# Reading a minibinder interface, mutant by mutant

The target is an ATP-binding protein from Cyanobacteriota, or possibly one domain of it: MPPSQKSHLQLPTDLKALPQILSWFEQLHQPQIARKLWLRFQLALAEAFTNAVRHAHKNQSPEVPIDIEVTIFEDSIEIRVWDWGPPFDLHKKLSEMLSNEENDSGGGRGLQLMESITDHLSYTRTADDRNCLLMVKHYGGDSGLSQRSITDFN

The starting design is a 69-residue minibinder: MTPAEMHRENLRVFMRDLDVVAEQNDEEGLAGHFRMFERNLRAWGADGHADELRGHYERLMRAVKRRNA

Computed backbone of the complex, before any changes:
């Protein structure tokens, strides 16, 4: 089934772009998606963008873009956030979380939020040398797809 | 537009967003949005604006808790 809406936003590596993201995302809301769920996705997207700026692109110039794509289907939503950071290093990330509470004041909570509201969550390397964070949620009344599954981060 | 004017506009956007979140009576969601916005304001060096946002958030959270009681 084709999407009912698909939208893309490209931003610089700059935390000051966050208000633009909020306004853009709000304009995409559709009535089949509960407001509470939508606002939880808004927060998750803000966390994902902030992580791309502060961590994935920490050694990149501001001109390096972050791409966000939202695709809405009748009974599901897909959110993609691309960054140009180095390949994901789970061991390094875990070490930083365990050794310094300050370094993870927002990042760990963002990941927990993303896991709590999605049916599928992944962070993978793409063929064009970017990383892509993918969040997928199925919504709908009595859908058999309401069960959550969690995939590994690569 | 000056950096100060830009920071004030961003603060207005965050305050409006918190108003919208508070309408859902979702205490956890409201707190999460506030923490995200406060962190960004402080990272920008806008501590005064972050303090203003905290005051706004505290008023909203009291109202939400009252409605949820």
């Amino acid at each position: 089934m084709p999407p009912s809406q698909k939208s893309h936003l490209q931003l610089p590596t700059d935390l000051k772009a966050l208000p633009q993201i909020l306004s853009w995302f709000e304009q995409l809301h559709q009535p089949q998606i509960a407001r509470k769920l939508w606002l939880r996705f808004q927060l998750a997207l803000a966390e994902a963008f902030t992580n791309a700026v502060r961590h994935a692109h920490k050694n990149q110039s501001p001109e390096v873009p972050i791409d966000i794509e939202v695709t809405i289907f009748e009974d599901s939503i897909e959110i993609r956030v691309w960054d140009w950071g180095p390949p994901f290093d789970l061991h390094k990330k875990l070490s930083e979380m365990l050794s310094n509470e300050e370094n993870d004041s927002g990042g760990g909570r963002g990941l927990q939020l993303m896991e709590s509201i999605t049916d599928h969550l992944s962070y993978t390397r793409t063929a064009d040398d970017r990383n892509c964070l993918l969040m997928v949620k199925h919504y709908g009344g009595d859908s058999g797809l309401s069960q959550r599954s969690i995939t590994d981060f690569n | 537009m000056t950096p100060a004017e830009m920071h004030r506009e961003n603060l207005r956007v965050f305050m409006r967003d918190l108003d919208v979140v508070a309408e859902q009576n979702d205490e956890e969601g409201l707190a999460g949005h506030f923490r995200m916005f406060e962190r960004n304001l402080r990272a920008w060096g806008a501590d005064g604006h972050a303090d203003e946002l905290r005051g706004h958030y505290e008023r909203l959270m009291r109202a939400v808790k009252r409605r949820n009681a």

The site is mostly helical. Target L15, L18, P19 and L22 form one hydrophobic patch, and target L39, L43 and A46 another, with charged K16, K36, R40, E47 and R54 around them. The binder faces this surface with two helices and their connecting loop.

All structures and changes in binding described here are computed predictions, not experimental observations. Each mutant is made from the working design, the best binder up to that point.

## Contacts along the two helices and the loop

Q: What does N10I, in the binder's first helix, do?

A: Computed binding goes down sharply. Binder N10 rests against target P19. Isoleucine might seem a natural partner for a proline ring, but the mutant cannot be placed reliably, so its contacts offer no explanation.

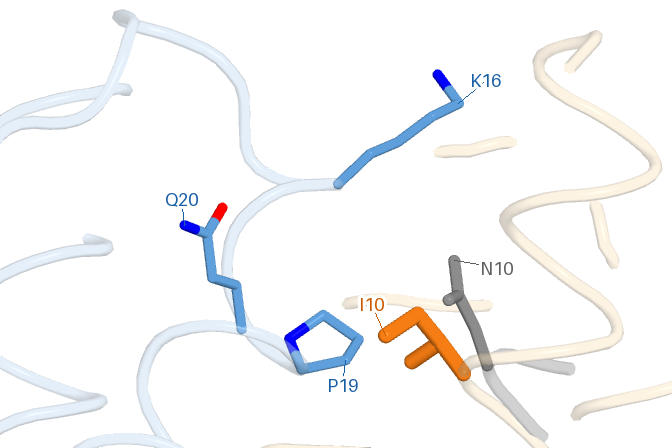
N10I overlaid on the earlier design's pose, with the old side chain gray, the new one orange, and target K16, P19 and Q20 blue. Throughout, dashed lines are the polar contacts of just the one model drawn; only those that persist from model to model count as bonds in the text.

Q: How does H33T, in the second helix, fare?

A: It is a far poorer predicted binder. Binder H33 hydrogen-bonds to the backbone of target L39 and lies against target L43. The mutant's placement is uncertain, but threonine is plausibly too short to do both.

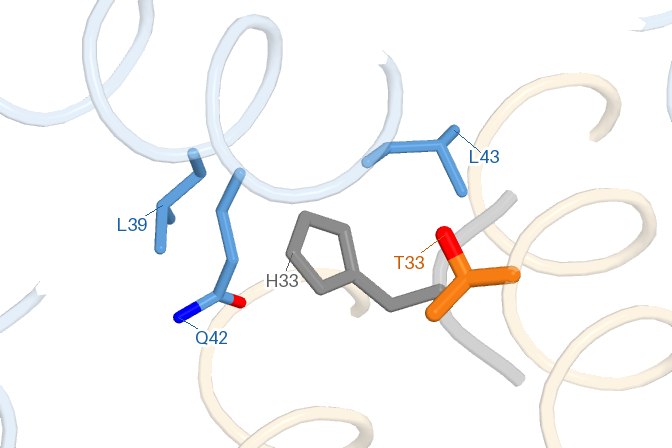
H33T beside target L39, Q42 and L43.

Q: What about a hydrophobic residue there, with H33I?

A: Computed binding drops steeply, leaving no dependable structure of the complex. Isoleucine could suit the target's leucines, but its side chain cannot supply histidine's hydrogen bond.

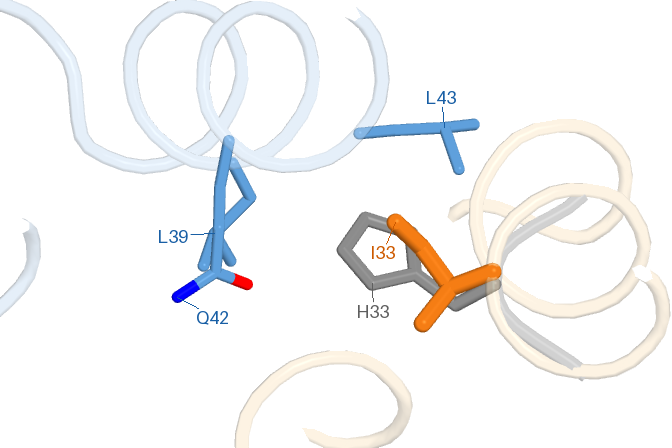
H33I on the earlier pose, with target L39, Q42 and L43.

Q: Farther along the second helix, what follows from R39F?

A: The mutant is a much poorer predicted binder, with no clear docking position. Binder R39 forms a salt bridge with target E47 while sitting near positively charged target R54. Losing the bridge probably outweighs any relief from repulsion.

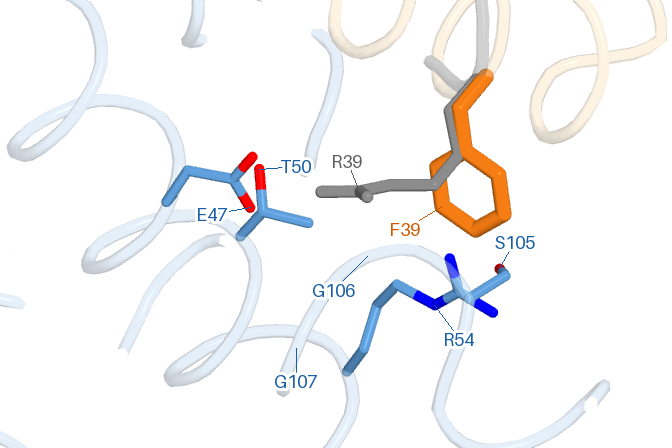
R39F on the earlier pose, near target E47, T50 and R54.

Q: What if F14Y, D26E and N40L change both helices and the loop together?

A: Computed binding falls a long way. In the working design, F14 touches target P19 and L22, D26 pairs with target R40, and N40 meets target L18. The new contacts are uncertain, and the loss cannot be assigned to one mutation.

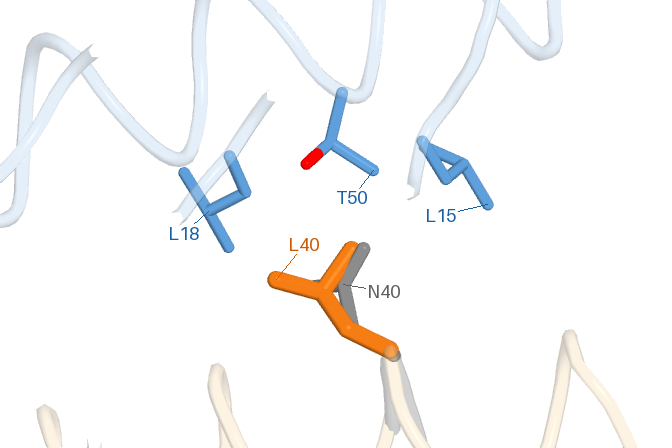
N40L on the earlier pose, with target L15, L18 and T50.

Q: What does the loop mutation D26E do alone?

A: It gives a poorer predicted binder. Binder D26 leans on target K36 as well as bridging to target R40. Glutamate keeps the charge but adds a carbon, so length may matter, though no reliable geometry confirms this.

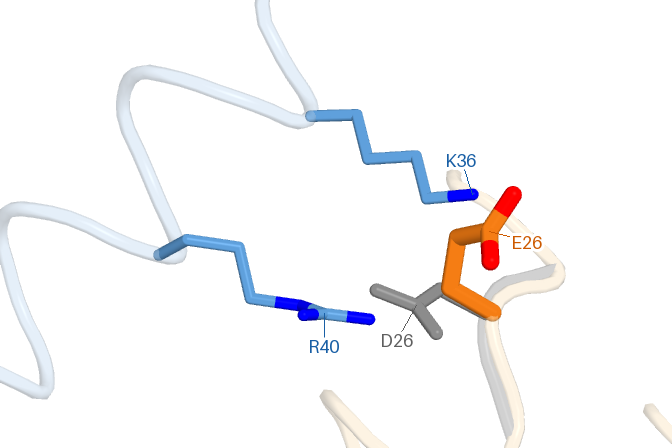
D26E on the earlier pose, beside target K36 and R40.

Q: How do V13E, in the first helix, and R39H and N40D, in the second, work together?

A: Computed binding goes far down, and the binding mode is unresolved. Acids replace the binder residues touching target P19 and L18, and the arginine paired with target E47 disappears. Any of these could be costly.

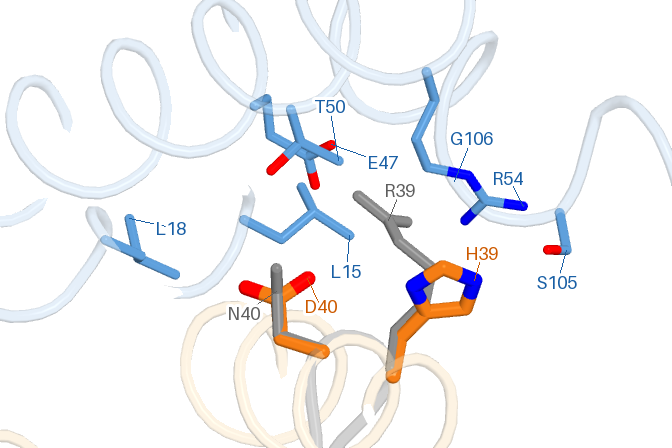
R39H and N40D on the earlier pose, near target L18, E47, T50 and R54.

## The middle of the second helix and its surroundings

Q: What happens with M36L, midway along the second helix?

A: Computed binding goes up, and M36L joins the working design. Methionine contacts target L18, A46 and E47; leucine keeps these and adds target L43 and T50. Its compact, branched shape seems to fit this surface more closely.

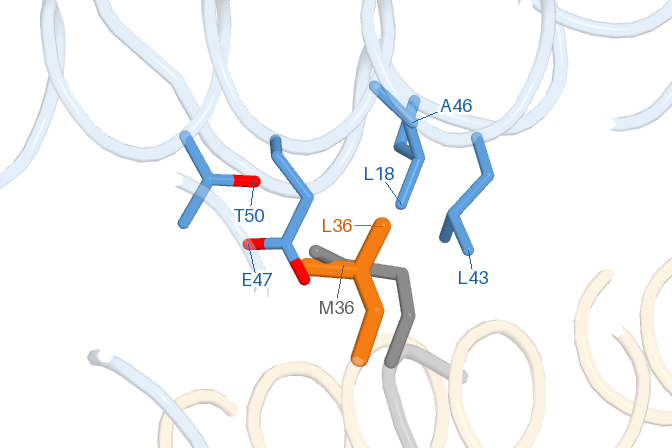
M36L among target L18, L43, A46, E47 and T50.

Q: With binder L36 in place, how does N10I fare?

A: It is again a far poorer predicted binder. Binder N10 still lies against target P19, and the isoleucine mutant again yields no trustworthy complex to explain the loss.

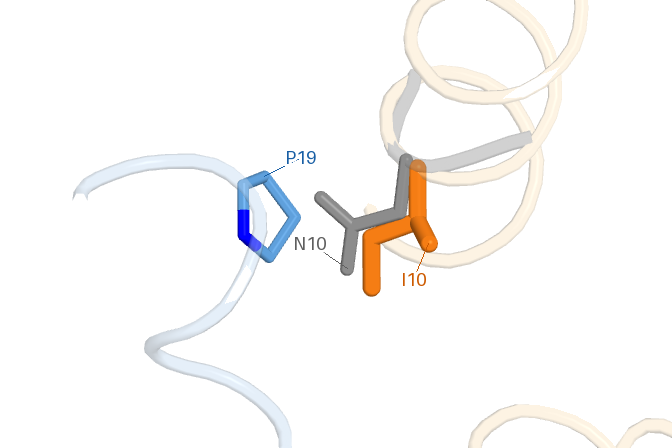
N10I on the earlier pose, next to target P19.

Q: What comes of lengthening a second-helix amide with N40Q?

A: Computed binding falls sharply. Binder N40 only grazes target L15, L18 and T50, whereas glutamine presses against both leucines. Meanwhile, binder Q24 loses contact with target R35, and binder F37 with target L18. The extra length may nudge the binder out of position.

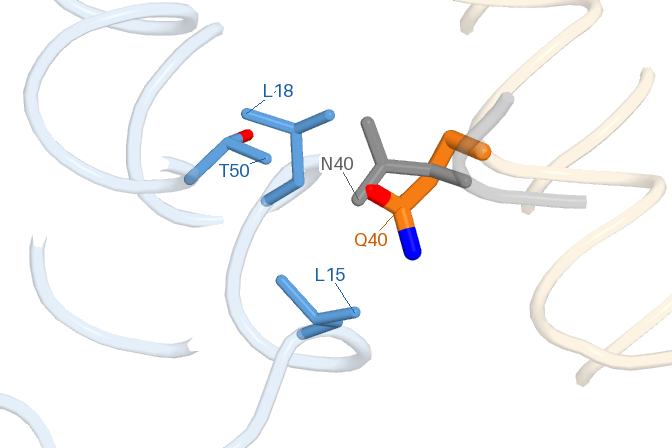
N40Q facing target L15, L18 and T50.

Q: And the small, branched side chain of H33V?

A: This is a much poorer predicted binder, with an uncertain placement. Binder H33 now hydrogen-bonds to target Q42 as well as the target L39 backbone. Valine's side chain can make neither bond, which may explain the result.

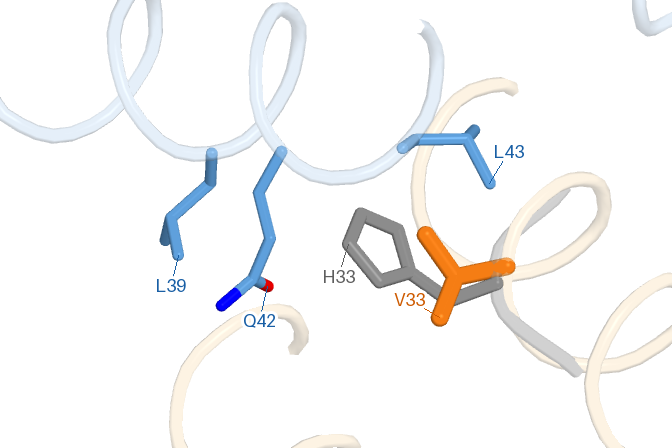
H33V on the earlier pose, with target L39, Q42 and L43.

## The loop and the start of the second helix

Q: How does the loop respond to D26Y?

A: Computed binding goes down steeply. Uncharged tyrosine cannot reproduce the salt bridge between binder D26 and target R40. Its own contacts are unresolved, but together with D26E this suggests that both charge and size matter.

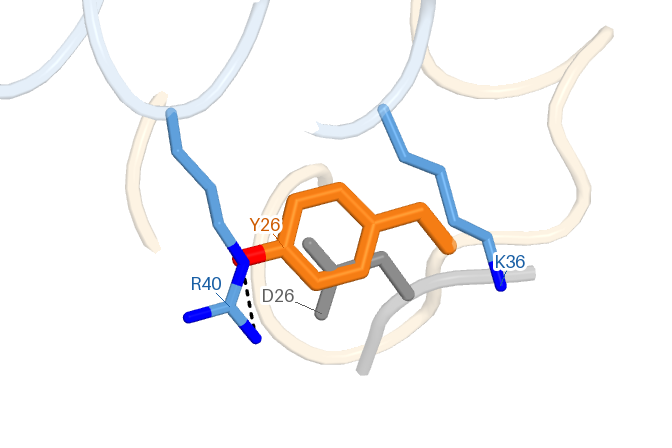
D26Y near target K36 and R40.

Q: What is the effect of V13I, G29Y and F37L, spread over both helices?

A: The result is a far poorer predicted binder. Beforehand, binder V13 touches target P19, binder G29 skims target R40 and L43, and binder F37 contacts target L18 and L22. With three size changes and no credible new arrangement, the cause stays open.

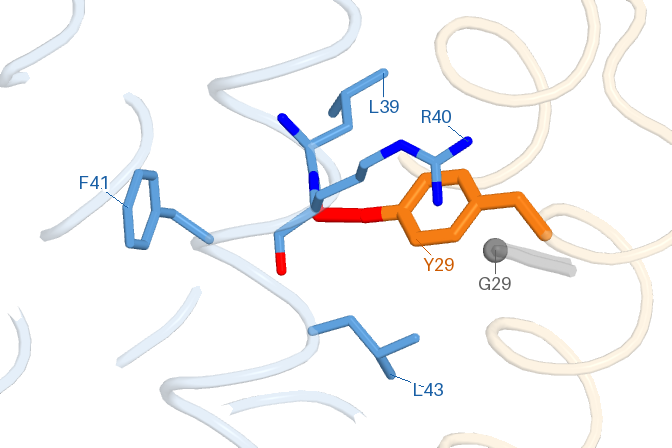
G29Y with target L39, R40, F41 and L43.

Q: What does G29L do by itself, early in the second helix?

A: It makes a far better predicted binder and is carried forward. Where glycine hardly reaches the target, leucine settles against target L39 and R40, probably filling empty space and perhaps steadying the helix. Binder H33 trades its hydrogen bond to target Q42 for packing. The gain comes even though binder D26 loses contact with target K36 and binder E28 loses a salt bridge to target R40.

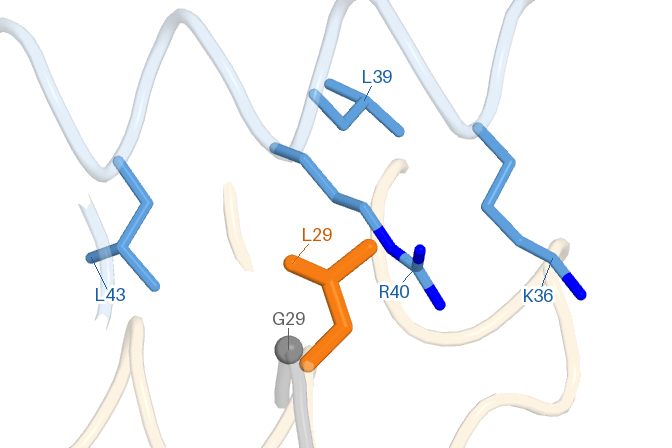
G29L with target K36, L39, R40 and L43.

## Along the first helix

Q: What happens when N10H introduces a ring?

A: Computed binding is about unchanged, so the working design keeps N10. Histidine retains the contact with target P19 and adds target K16, while binder L36 picks up target L18. Extra contacts need not raise predicted affinity.

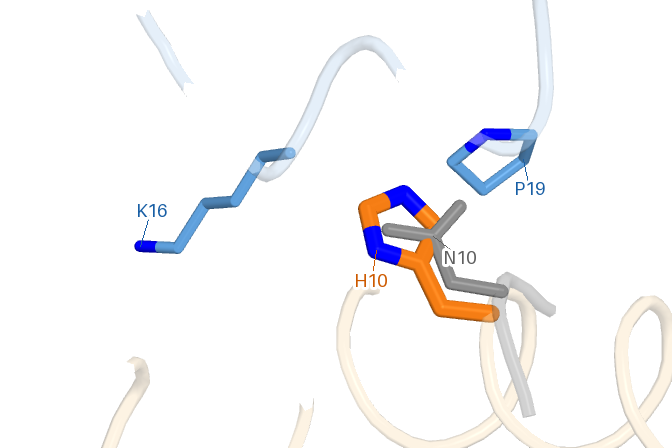
N10H beside target K16 and P19.

Q: How do N10I, V13P and D17N fare as a set?

A: Computed binding goes up, and all three enter the working design. Binder I10 reaches target K16 as well as P19. Binder P13 keeps valine's contact with target P19, and binder N17 keeps aspartate's hydrogen bond to target Q42. Elsewhere, binder M1 meets target K16, binder D26 regains target K36, and binder R35 is no longer near like-charged target R109.

No single mutation can take the credit. N10I alone lowers computed binding in the earlier designs, so its effect may depend on its companions or on binder L29.

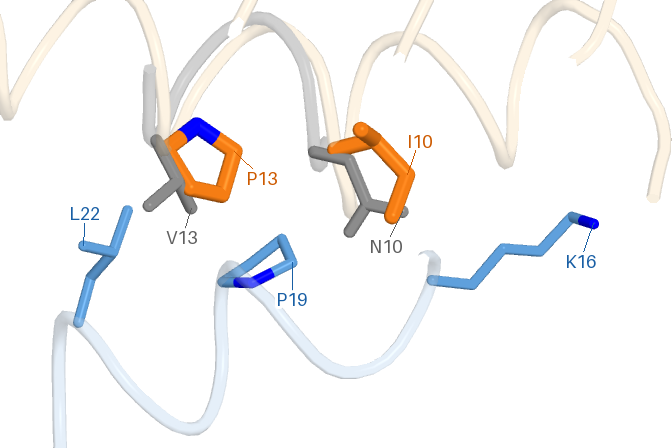
N10I and V13P with target K16, P19 and L22.

## The contact face of the second helix

Q: What does a positive charge do at the binder's position 36, with L36K?

A: Computed binding stays about level, and leucine remains. Lysine gives up target L18 but keeps target L43, A46 and E47, adding a salt bridge to that glutamate and a hydrogen bond to target T50. Binder R39 loses its own bridge to target E47, so gains and losses plausibly cancel.

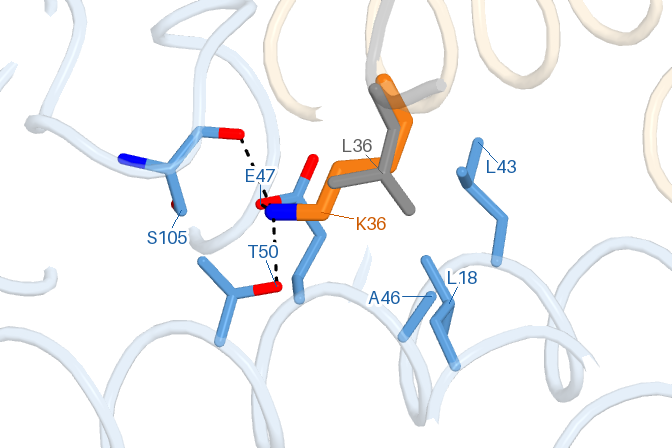
L36K among target L18, L43, A46, E47 and T50.

Q: And lysine one turn farther on, with N40K?

A: The mutant is a much poorer predicted binder. Where asparagine only brushes the surface, lysine lies against target T50 and brings its charge near target R54. Binder L36 also loses target A46. Repulsion may contribute, though neutral N40Q suggests that length alone is a problem.

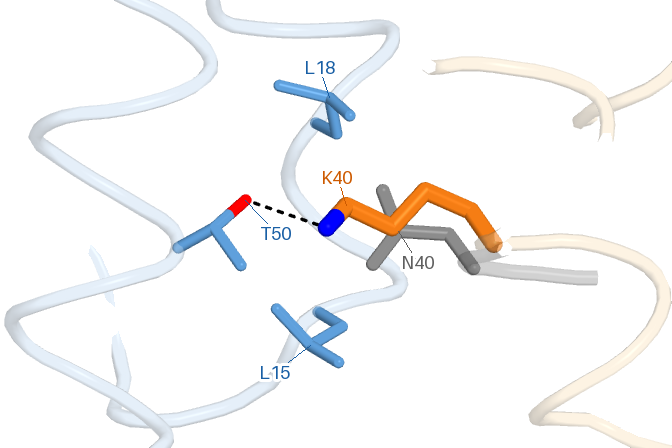
N40K facing target L15, L18 and T50.

Q: What about exchanging one ring for another, with H33Y?

A: It is about as good a predicted binder, and H33 stays. Tyrosine preserves histidine's packing against target L39 and L43 and its hydrogen bond to target Q42. It adds packing against that glutamine and hydrogen bonds to both leucines' backbones. Binder R39 gains contact with target G106, but binder R35 returns near target R109, possibly offsetting the gains.

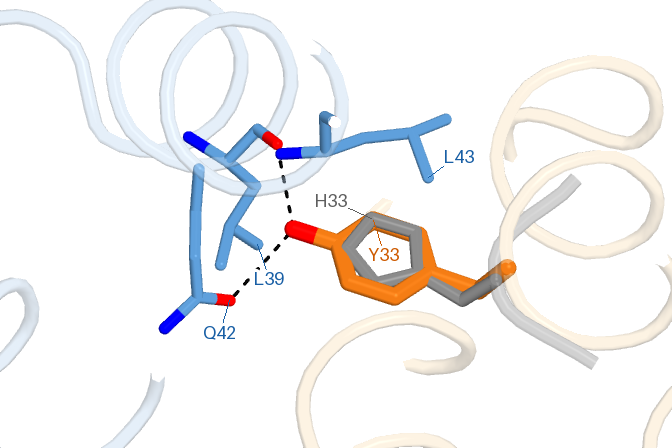
H33Y beside target L39, Q42 and L43.

## The whole interface

The best design overall carries N10I, V13P, D17N, G29L and M36L, and is a far better predicted binder than the start, with a confidently modelled interface.

Its sequence is: MTPAEMHREILRPFMRNLDVVAEQNDEELLAGHFRLFERNLRAWGADGHADELRGHYERLMRAVKRRNA

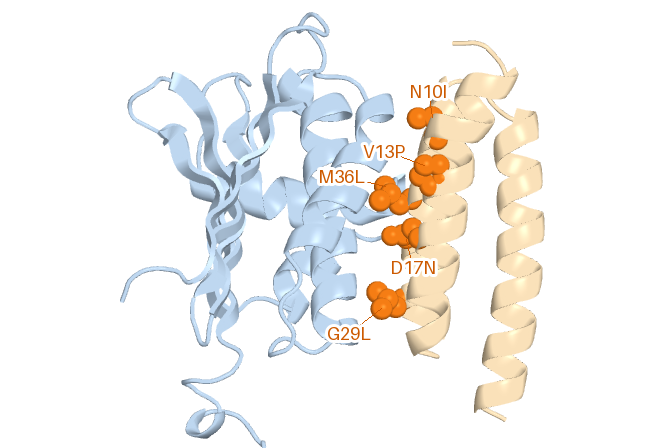
The final complex, with the target pale blue, the binder pale orange, and side chains that differ from the start as orange spheres.

The predictions favor leucine at binder position 29, against target L39 and R40, and at binder position 36, against target L18, L43, A46 and E47, where lysine does about equally well. Between them, position 33 appears to want a ring that can hydrogen-bond, either histidine or tyrosine, although tyrosine is tested only in the final background. Binder D26 and R39 supply charges complementary to target R40 and E47.

Binder F14, F37 and W44 cover the patch around target L15, L18, P19 and L22, and binder V20 and V21 cover target L39, though none is tested alone. Binder I10, P13 and N17 are supported only as a set.

Within the binder, the predictions argue against threonine, valine or isoleucine at 33, glutamate or tyrosine at 26, phenylalanine at 39, longer side chains such as glutamine or lysine at 40, and N10I on its own.